Target, an acylphosphatase from Pezizomycotina: MSNLKRIAFTVHGTVQGVGFRAFVQRKASHYGITGYVKNTSDGKVAGEAQGDPDSLKKLTADLNSGPRSAHVVKVETKELQPKEGERSFEA

Starting binder, an 87-residue minibinder: SSEIERFERELRAAADNPEALKRVIQEVLRRIEEALERSSGISEAAKQAYREVVRLMFEVVEDEESLAQLRNMGRTAVRILREVLEQ

This is the structural model for those sequences.
Amino acid sequence: MSNLKRIAFTVHGTVQGVGFRAFVQRKASHYGITGYVKNTSDGKVAGEAQGDPDSLKKLTADLNSGPRSAHVVKVETKELQPKEGERSFEA
Amino acid sequence: SSEIERFERELRAAADNPEALKRVIQEVLRRIEEALERSSGISEAAKQAYREVVRLMFEVVEDEESLAQLRNMGRTAVRILREVLEQ
């Protein structure tokens, strides 16, 4: 049984108003990653993602790509303590 | 275009050298600015969006030390230039 890891992420760029949250939710759900994503008041996309390390690598690659209309400048991540009982990825 | 192909080759050649990557990225960013200035086929709203990404990337690139992040920035910059030139 693989151990779960949790990360906080922040996406910088022209990333709001371009379907980014829906994109992240679709990818995270597909990979079995739980967590959430939101728009920030300063124009970024941020959230937390929890899952097996290989799935988190895939999600991070997707964050760097973004949906078609997004232009991502940088993705910052920070490791967090895993949570118990989280079952979904919310947008 | 041969210009896009040249920048792609330069980014690949610089892939392991952060200072070289920064220089290529900044060259691409300046070329995007020039292309936006000359463009008549891009709406003002779209030009503003491109200018914001360029501004953010100039701010971030100078102090960025991660090769992975610099490589991603290079790919994004070339994609933007291609989008602008194809209008």
């Amino acid at each position: 049984m693989s151990n779960l890891k949790r990360i906080a992420f922040t996406v910088h760029g022209t990333v709001q108003g371009v379907g980014f949250r829906a994109f992240v939710q679709r990818k995270a759900s597909h990979y079995g990653i739980t967590g959430y994503v939101k728009n920030t008041s300063d124009g970024k996309v941020a959230g937390e993602a929890q899952g097996d390390p290989d799935s988190l690598k895939k999600l991070t690659a997707d964050l760097n790509s973004g949906p078609r209309s997004a232009h991502v400048v940088k993705v910052e991540t920070k490791e967090l303590q895993p949570k118990e009982g989280e079952r979904s990825f919310e947008a | 275009s041969s210009e896009i192909e040249r920048f792609e080759r330069e980014l690949r050649a610089a892939a392991d050298n952060p200072e070289a990557l920064k220089r290529v990225i900044q060259e691409v960013l300046r070329r995007i600015e020039e292309a936006l200035e000359r463009s008549s086929g891009i709406s003002e709203a779209a030009k503003q969006a491109y200018r914001e990404v360029v501004r953010l990337m100039f701010e971030v690139v100078e102090d960025e030390e991660s090769l992975a992040q610099l490589r991603n920035m290079g790919r994004t910059a070339v994609r933007i230039l291609r989008e602008v030139l194809e209008q």

All structures are predictions, and the binding outcomes come from scoring their interfaces, not from measurement.

## Trial 1

The binder mutation A35->L, in helix 2, ranks far lower than the start. A35 has no steady target contact, yet the variant cannot be placed confidently on the target. The contacts offer no explanation, and the start remains the running best.

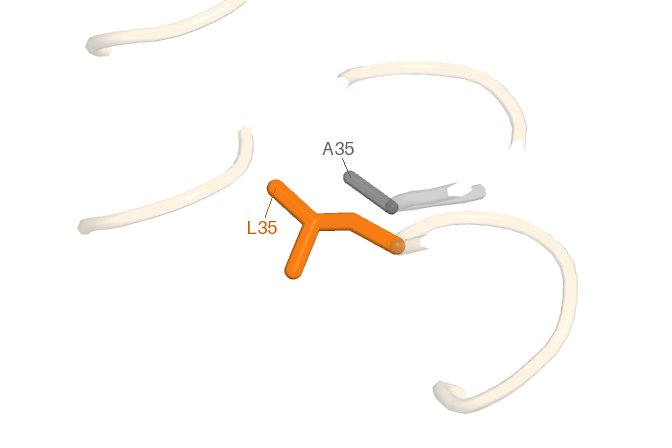
A35->L overlaid on the earlier pose, with the old side chain gray, the new one orange, and no target residue (otherwise blue) near enough to draw. The close-ups each come from a single predicted structure, whose polar contacts are dashed; a bond that most other predictions lack is treated as absent in the text.

## Trial 2

E52->Q and V60->I, both in helix 3, leave the ranking about level. Position 52 gives up its packing against target T14, while position 60 shifts from target V73 to K74. Binder L56 also trades target G13 for H12. The rearrangement brings no net gain and is not kept.

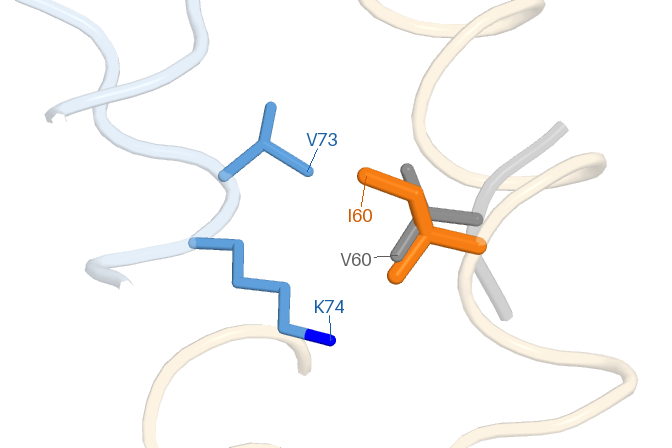
V60->I beside target V73 and K74.

## Trial 3

The calculation strongly disfavors E64->R with E83->F. In the running best, loop residue E64 forms a salt bridge with target K74, and E83 in helix 4 hydrogen-bonds to target H71. The variant has no reliable pose. Arginine would face a like charge and phenylalanine cannot make that hydrogen bond, so either could be responsible.

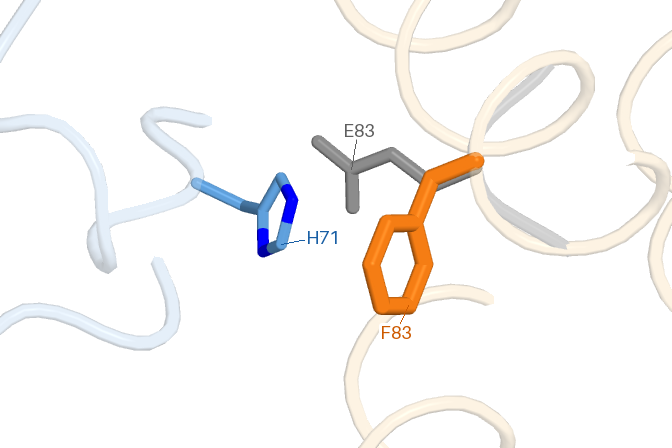
E83->F overlaid on the earlier pose, near target H71.

## Trial 4

With V53->T and D63->T in helix 3, the design ranks higher and becomes the running best. V53 packed against target T14 and H71; threonine is similar in size, and its hydroxyl allows a hydrogen bond to T14. Binder L56 moves from target G13 to H12, V60 adds target K74, and M73 now packs against target V73. Position 63 has no steady contact either way, making T53 the likelier contributor, though the two are not separated.

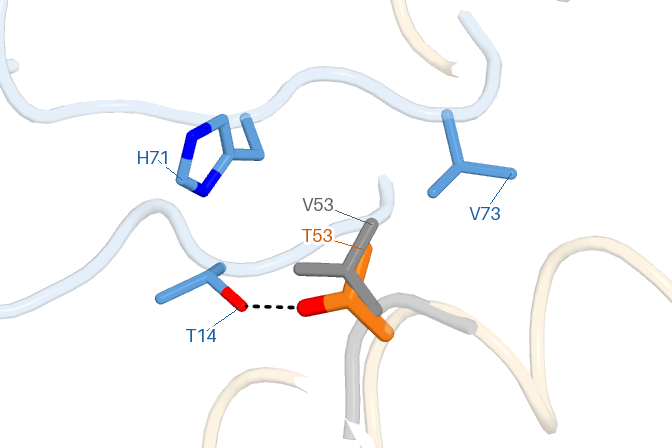
V53->T with target T14, H71 and V73.

## Trial 5

N72->Q, in helix 4, weakens the modelled interaction. N72 both hydrogen-bonds to and packs against N64 on a target helix, whereas glutamine only grazes it. Binder M73 also loses its packing against target V73. The extra methylene probably carries the amide out of position.

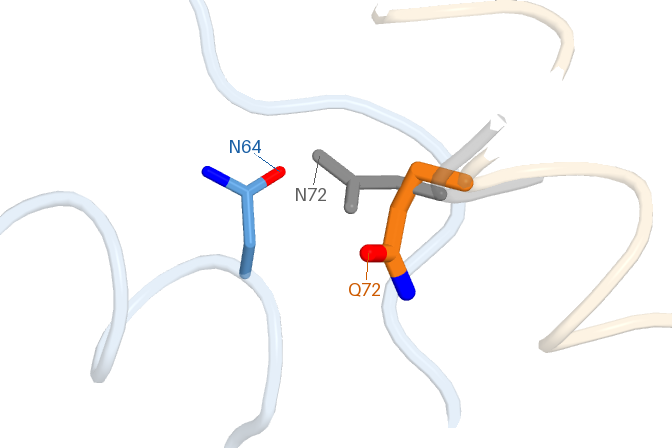
N72->Q next to target N64.

## Trial 6

L56->A with V60->M in helix 3 is far inferior by the score. L56 covers target H12 and V73, but alanine hardly reaches V73. M60 keeps target K74 and exchanges V73 for H12, and binder M73 loses V73 too. Three side chains thus retreat from one target valine, and the lost hydrophobic burial plausibly explains the drop.

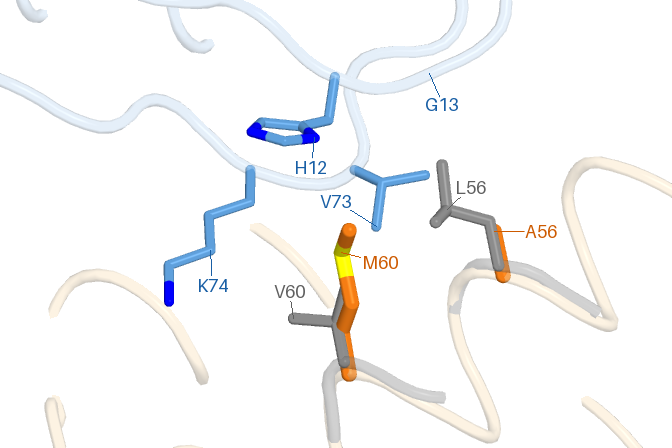
L56->A and V60->M with target H12, G13, V73 and K74.

## Trial 7

Together, T76->E and R79->I in helix 4 rank much lower. T76 hydrogen-bonds to the backbone of target V72, and R79 to the backbone of target loop residues R68 and A70. The variant's placement is uncertain. Neither new side chain is a good hydrogen-bond donor, so both anchors are probably lost, but their separate costs are unknown.

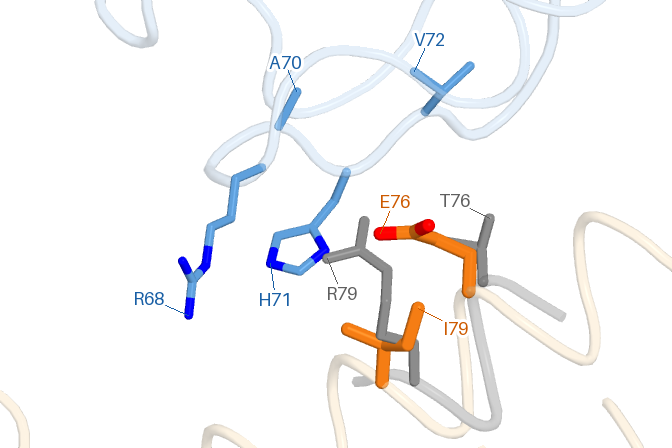
T76->E and R79->I with target R68, A70, H71 and V72.

## Trial 8

M57->Y, in helix 3, is heavily disfavored by the calculation. Methionine packs against target V73, while the tyrosine variant yields no dependable complex. A wide, rigid ring may not fit where a flexible chain lies against the target strand.

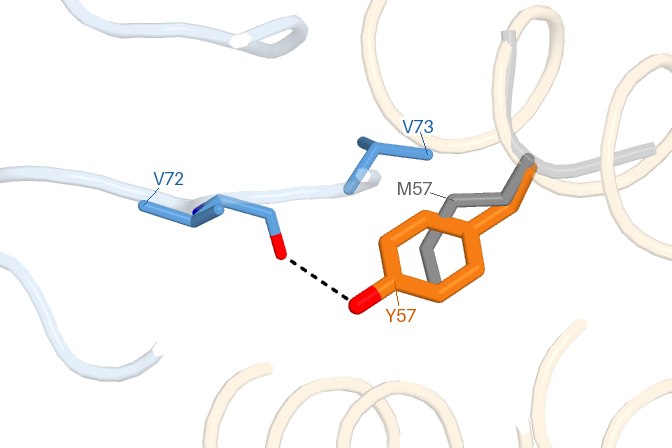
M57->Y near target V72 and V73.

## Trial 9

The modelled interaction gets weaker with T53->V and Q69->I. Restoring valine removes the hydrogen bond to target T14 and leaves only glancing contacts. In helix 4, Q69's hydrogen bond to the backbone of target V75 gives way to isoleucine packing against target K74. Binder L56 regains target G13, but R79 loses its bond to target R68. The added packing apparently does not repay the lost hydrogen bonds.

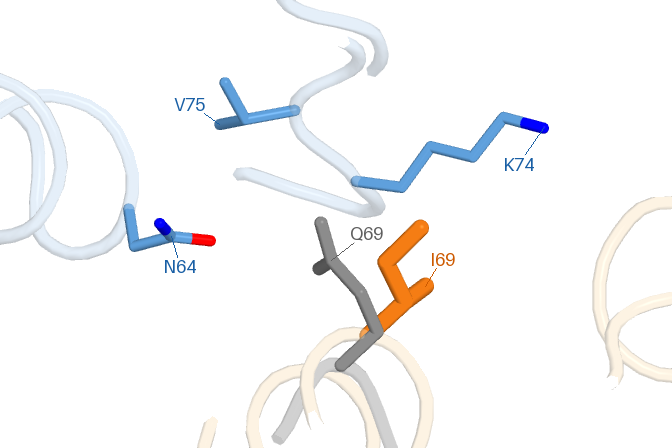
Q69->I with target N64, K74 and V75.

## Trial 10

A35->L, now on the running best that carries T53 and T63, ranks about the same and is not kept. Neither side chain contacts the target steadily. The large drop in trial 1 therefore seems to reflect that background or uncertainty in the prediction, rather than a general need for alanine.

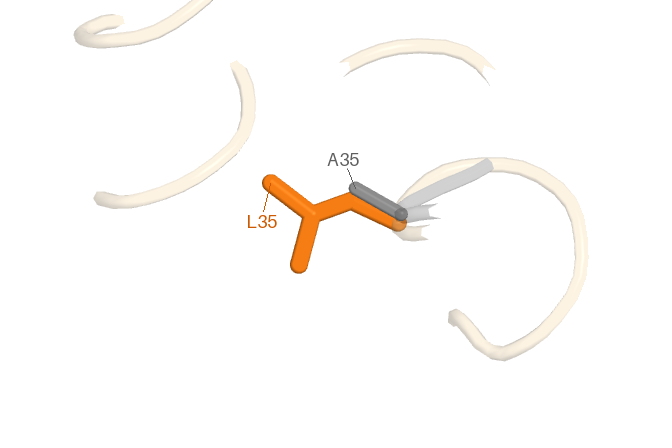
A35->L, with no target residue close enough to draw.

## Trial 11

N72->H is inferior by the score. Histidine still packs against target N64, but hydrogen-bonds to the backbone of target V72 instead. As with glutamine, binder M73 loses target V73. Both larger replacements give up the bond to N64, suggesting that asparagine has the reach this spot needs.

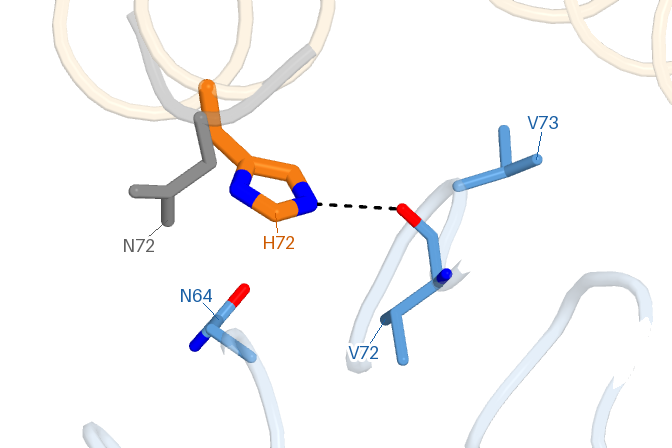
N72->H with target N64, V72 and V73.

## Trial 12

L56->Q plus R79->E falls far below the running best in rank. No trustworthy pose emerges. Glutamine puts a polar amide where leucine packed against target H12 and V73, and glutamate cannot replace arginine as a donor to the backbone of target R68 and A70. Either mismatch could account for the result.

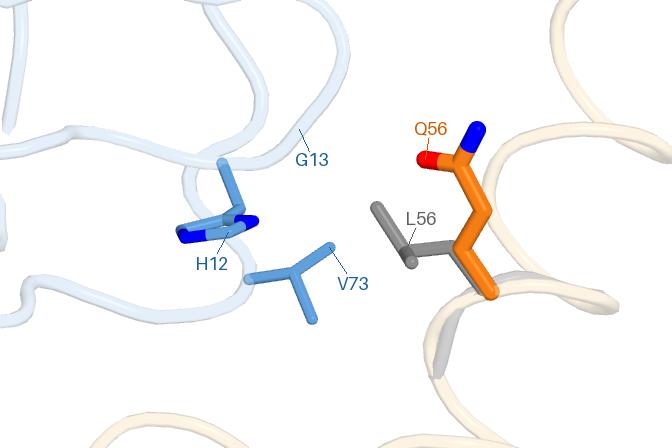
L56->Q overlaid on the earlier pose, near target H12, G13 and V73.

## Trial 13

The calculation disfavors A49->R with E83->Y by a wide margin. Position 49, in helix 3, only brushes target T14 before and after. Tyrosine loses E83's hydrogen bond to target H71 and finds no steady contact, and binder M73 loses target V73. This points toward position 83, although both aromatic replacements there came with a second mutation.

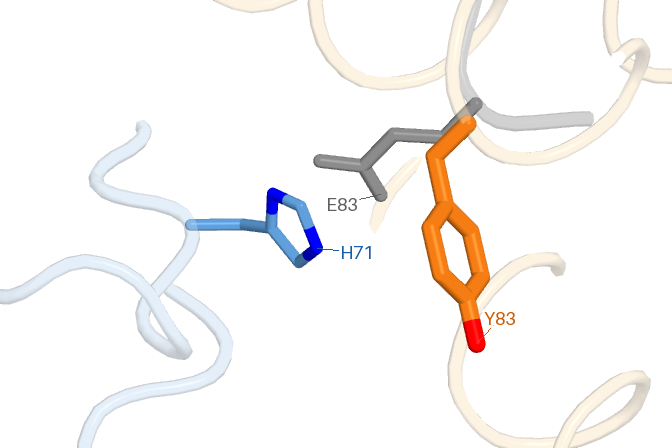
E83->Y near target H71.

## Trial 14

R79->K alone strengthens the modelled interaction and is carried forward into the running best. Lysine keeps the hydrogen bonds to the backbone of target R68 and A70 and adds packing against target H71. Binder E83 now packs against H71 as well. The slimmer side chain seems to preserve the donor role while fitting more closely around the histidine.

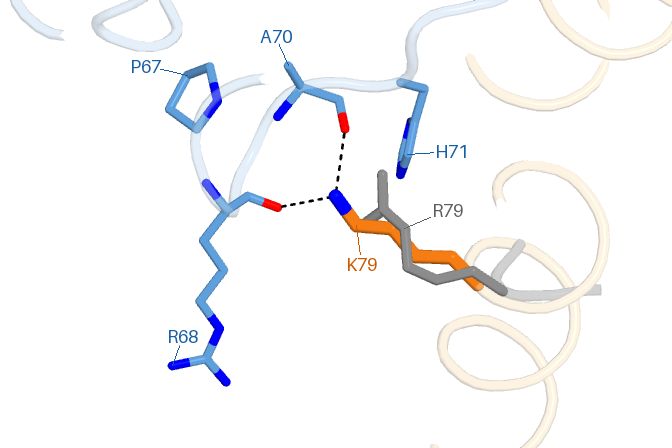
R79->K with target P67, R68, A70 and H71.

## Trial 15

M57->L with Q69->E ranks lower. Leucine still packs against target V73, but binder M73 no longer does. Q69 makes only light contacts in the current running best, and glutamate likewise skims target N64, K74 and V75, forming no salt bridge. Thinner coverage of V73 may matter, but the contacts do not show which mutation causes it.

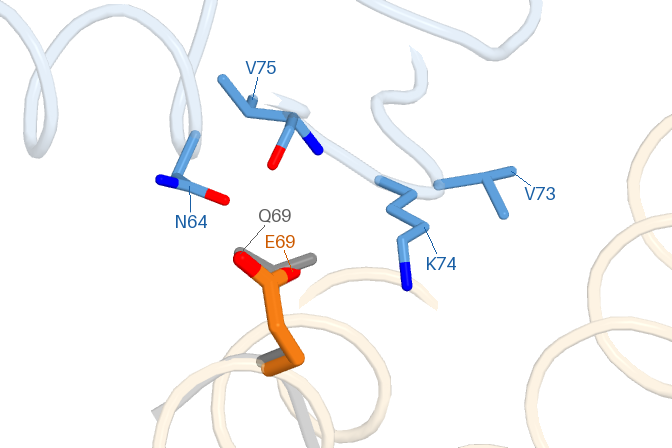
Q69->E with target N64, V73, K74 and V75.

## Trial 16

The pair M73->P and R75->K, in helix 4, is disfavored by the calculation. Proline keeps only a trace of methionine's contact with target V73, and lysine loses arginine's faint contact with target S65. Binder N72 picks up V73, but the salt bridge from binder E64 to target K74 disappears. Proline lacks a backbone NH and may distort the helix.

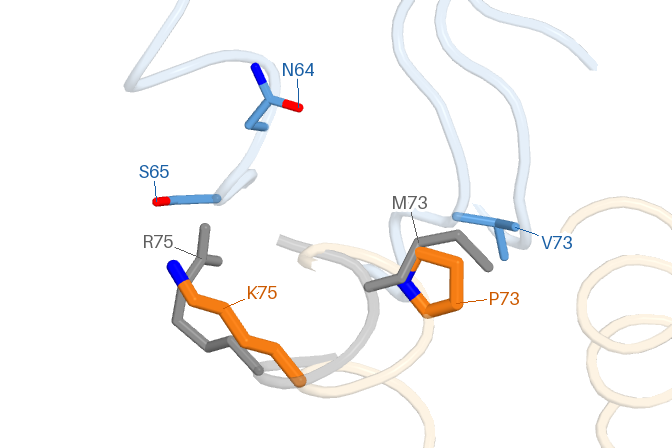
M73->P and R75->K with target N64, S65 and V73.

## Trial 17

E62->K, in helix 3, makes essentially no difference to the score. Neither residue has a steady target contact, which probably explains why reversing the charge is tolerated. Binder E83 loses its packing against target H71 without evident cost. The running best is unchanged.

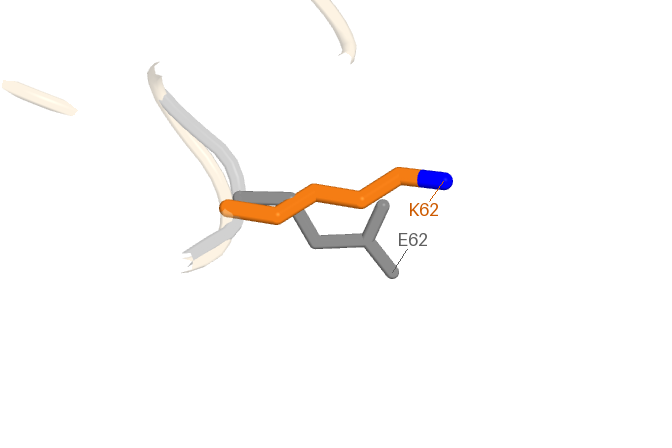
E62->K, with no target residue within drawing range.

## Trial 18

With G74->A in helix 4, the modelled interaction holds steady. Alanine generally suits a helix better than glycine, but neither engages the target steadily here. The mutation is not kept.

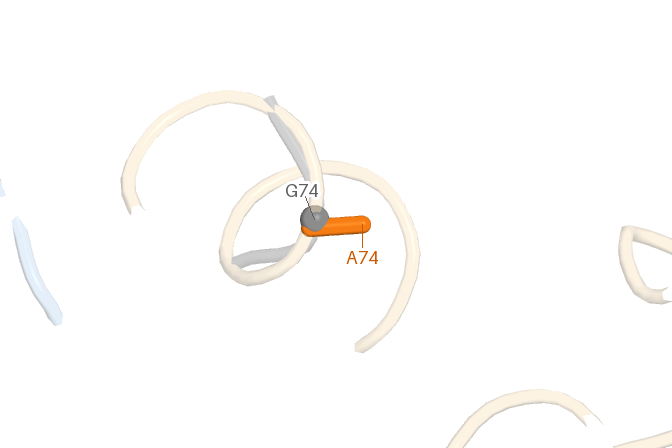
G74->A, with no target residue near enough to show.

## Trial 19

T53->Q combined with Q69->D is far inferior by the score. The variant has no convincing pose. Glutamine may be too long to reproduce T53's hydrogen bond to target T14, while aspartate puts a short, charged group where Q69 lightly touched target N64 and V73 through V75. Their effects cannot be separated.

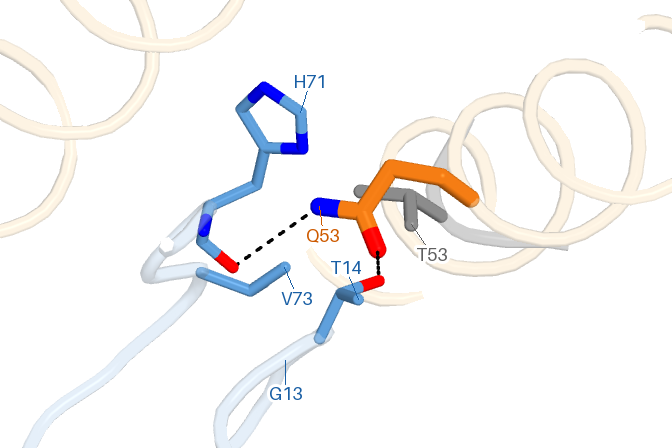
T53->Q overlaid on the earlier pose, near target G13, T14, H71 and V73.

## What the predictions favor

The best design, from trial 14, carries V53->T, D63->T and R79->K. It ranks far higher than the start, and its interface is predicted with confidence.

Final binder: SSEIERFERELRAAADNPEALKRVIQEVLRRIEEALERSSGISEAAKQAYRETVRLMFEVVETEESLAQLRNMGRTAVKILREVLEQ

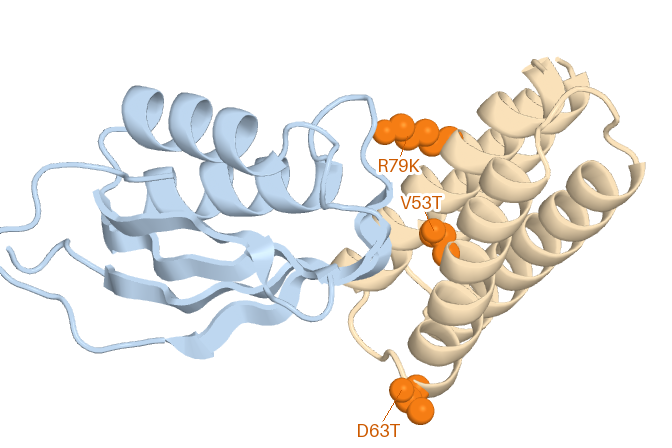
The final complex, with the target pale blue, the binder pale orange and side chains that differ from the start as orange spheres.

The predictions favor binder helices 3 and 4 lying against the target strands that hold H12 to T14 and H71 to V75. Target V73 calls for aliphatic cover, supplied by binder L56, M57, V60 and M73, with L56 also reaching target H12. Target H71 is surrounded by binder Y50, T76, K79, I80 and E83.

Around this packing, the models favor polar side chains of the proper length. Threonine at binder position 53 bonds to target T14, asparagine at 72 to target N64, and threonine at 76 to the backbone of target V72. Lysine at 79 donates to the backbone of target R68 and A70, while glutamates at 64 and 83 meet target K74 and H71.

Single mutations argue against tyrosine at binder position 57 and glutamine or histidine at 72, and for lysine over arginine at 79. Paired mutations suggest, less firmly, avoiding a small or polar residue at 56, valine or glutamine at 53, arginine at 64, isoleucine or an acid at 69, proline at 73, glutamate at 76, a non-donor at 79 and aromatics at 83. The substitutions tried at 62 and 74, which lack steady target contacts, leave predicted binding about the same.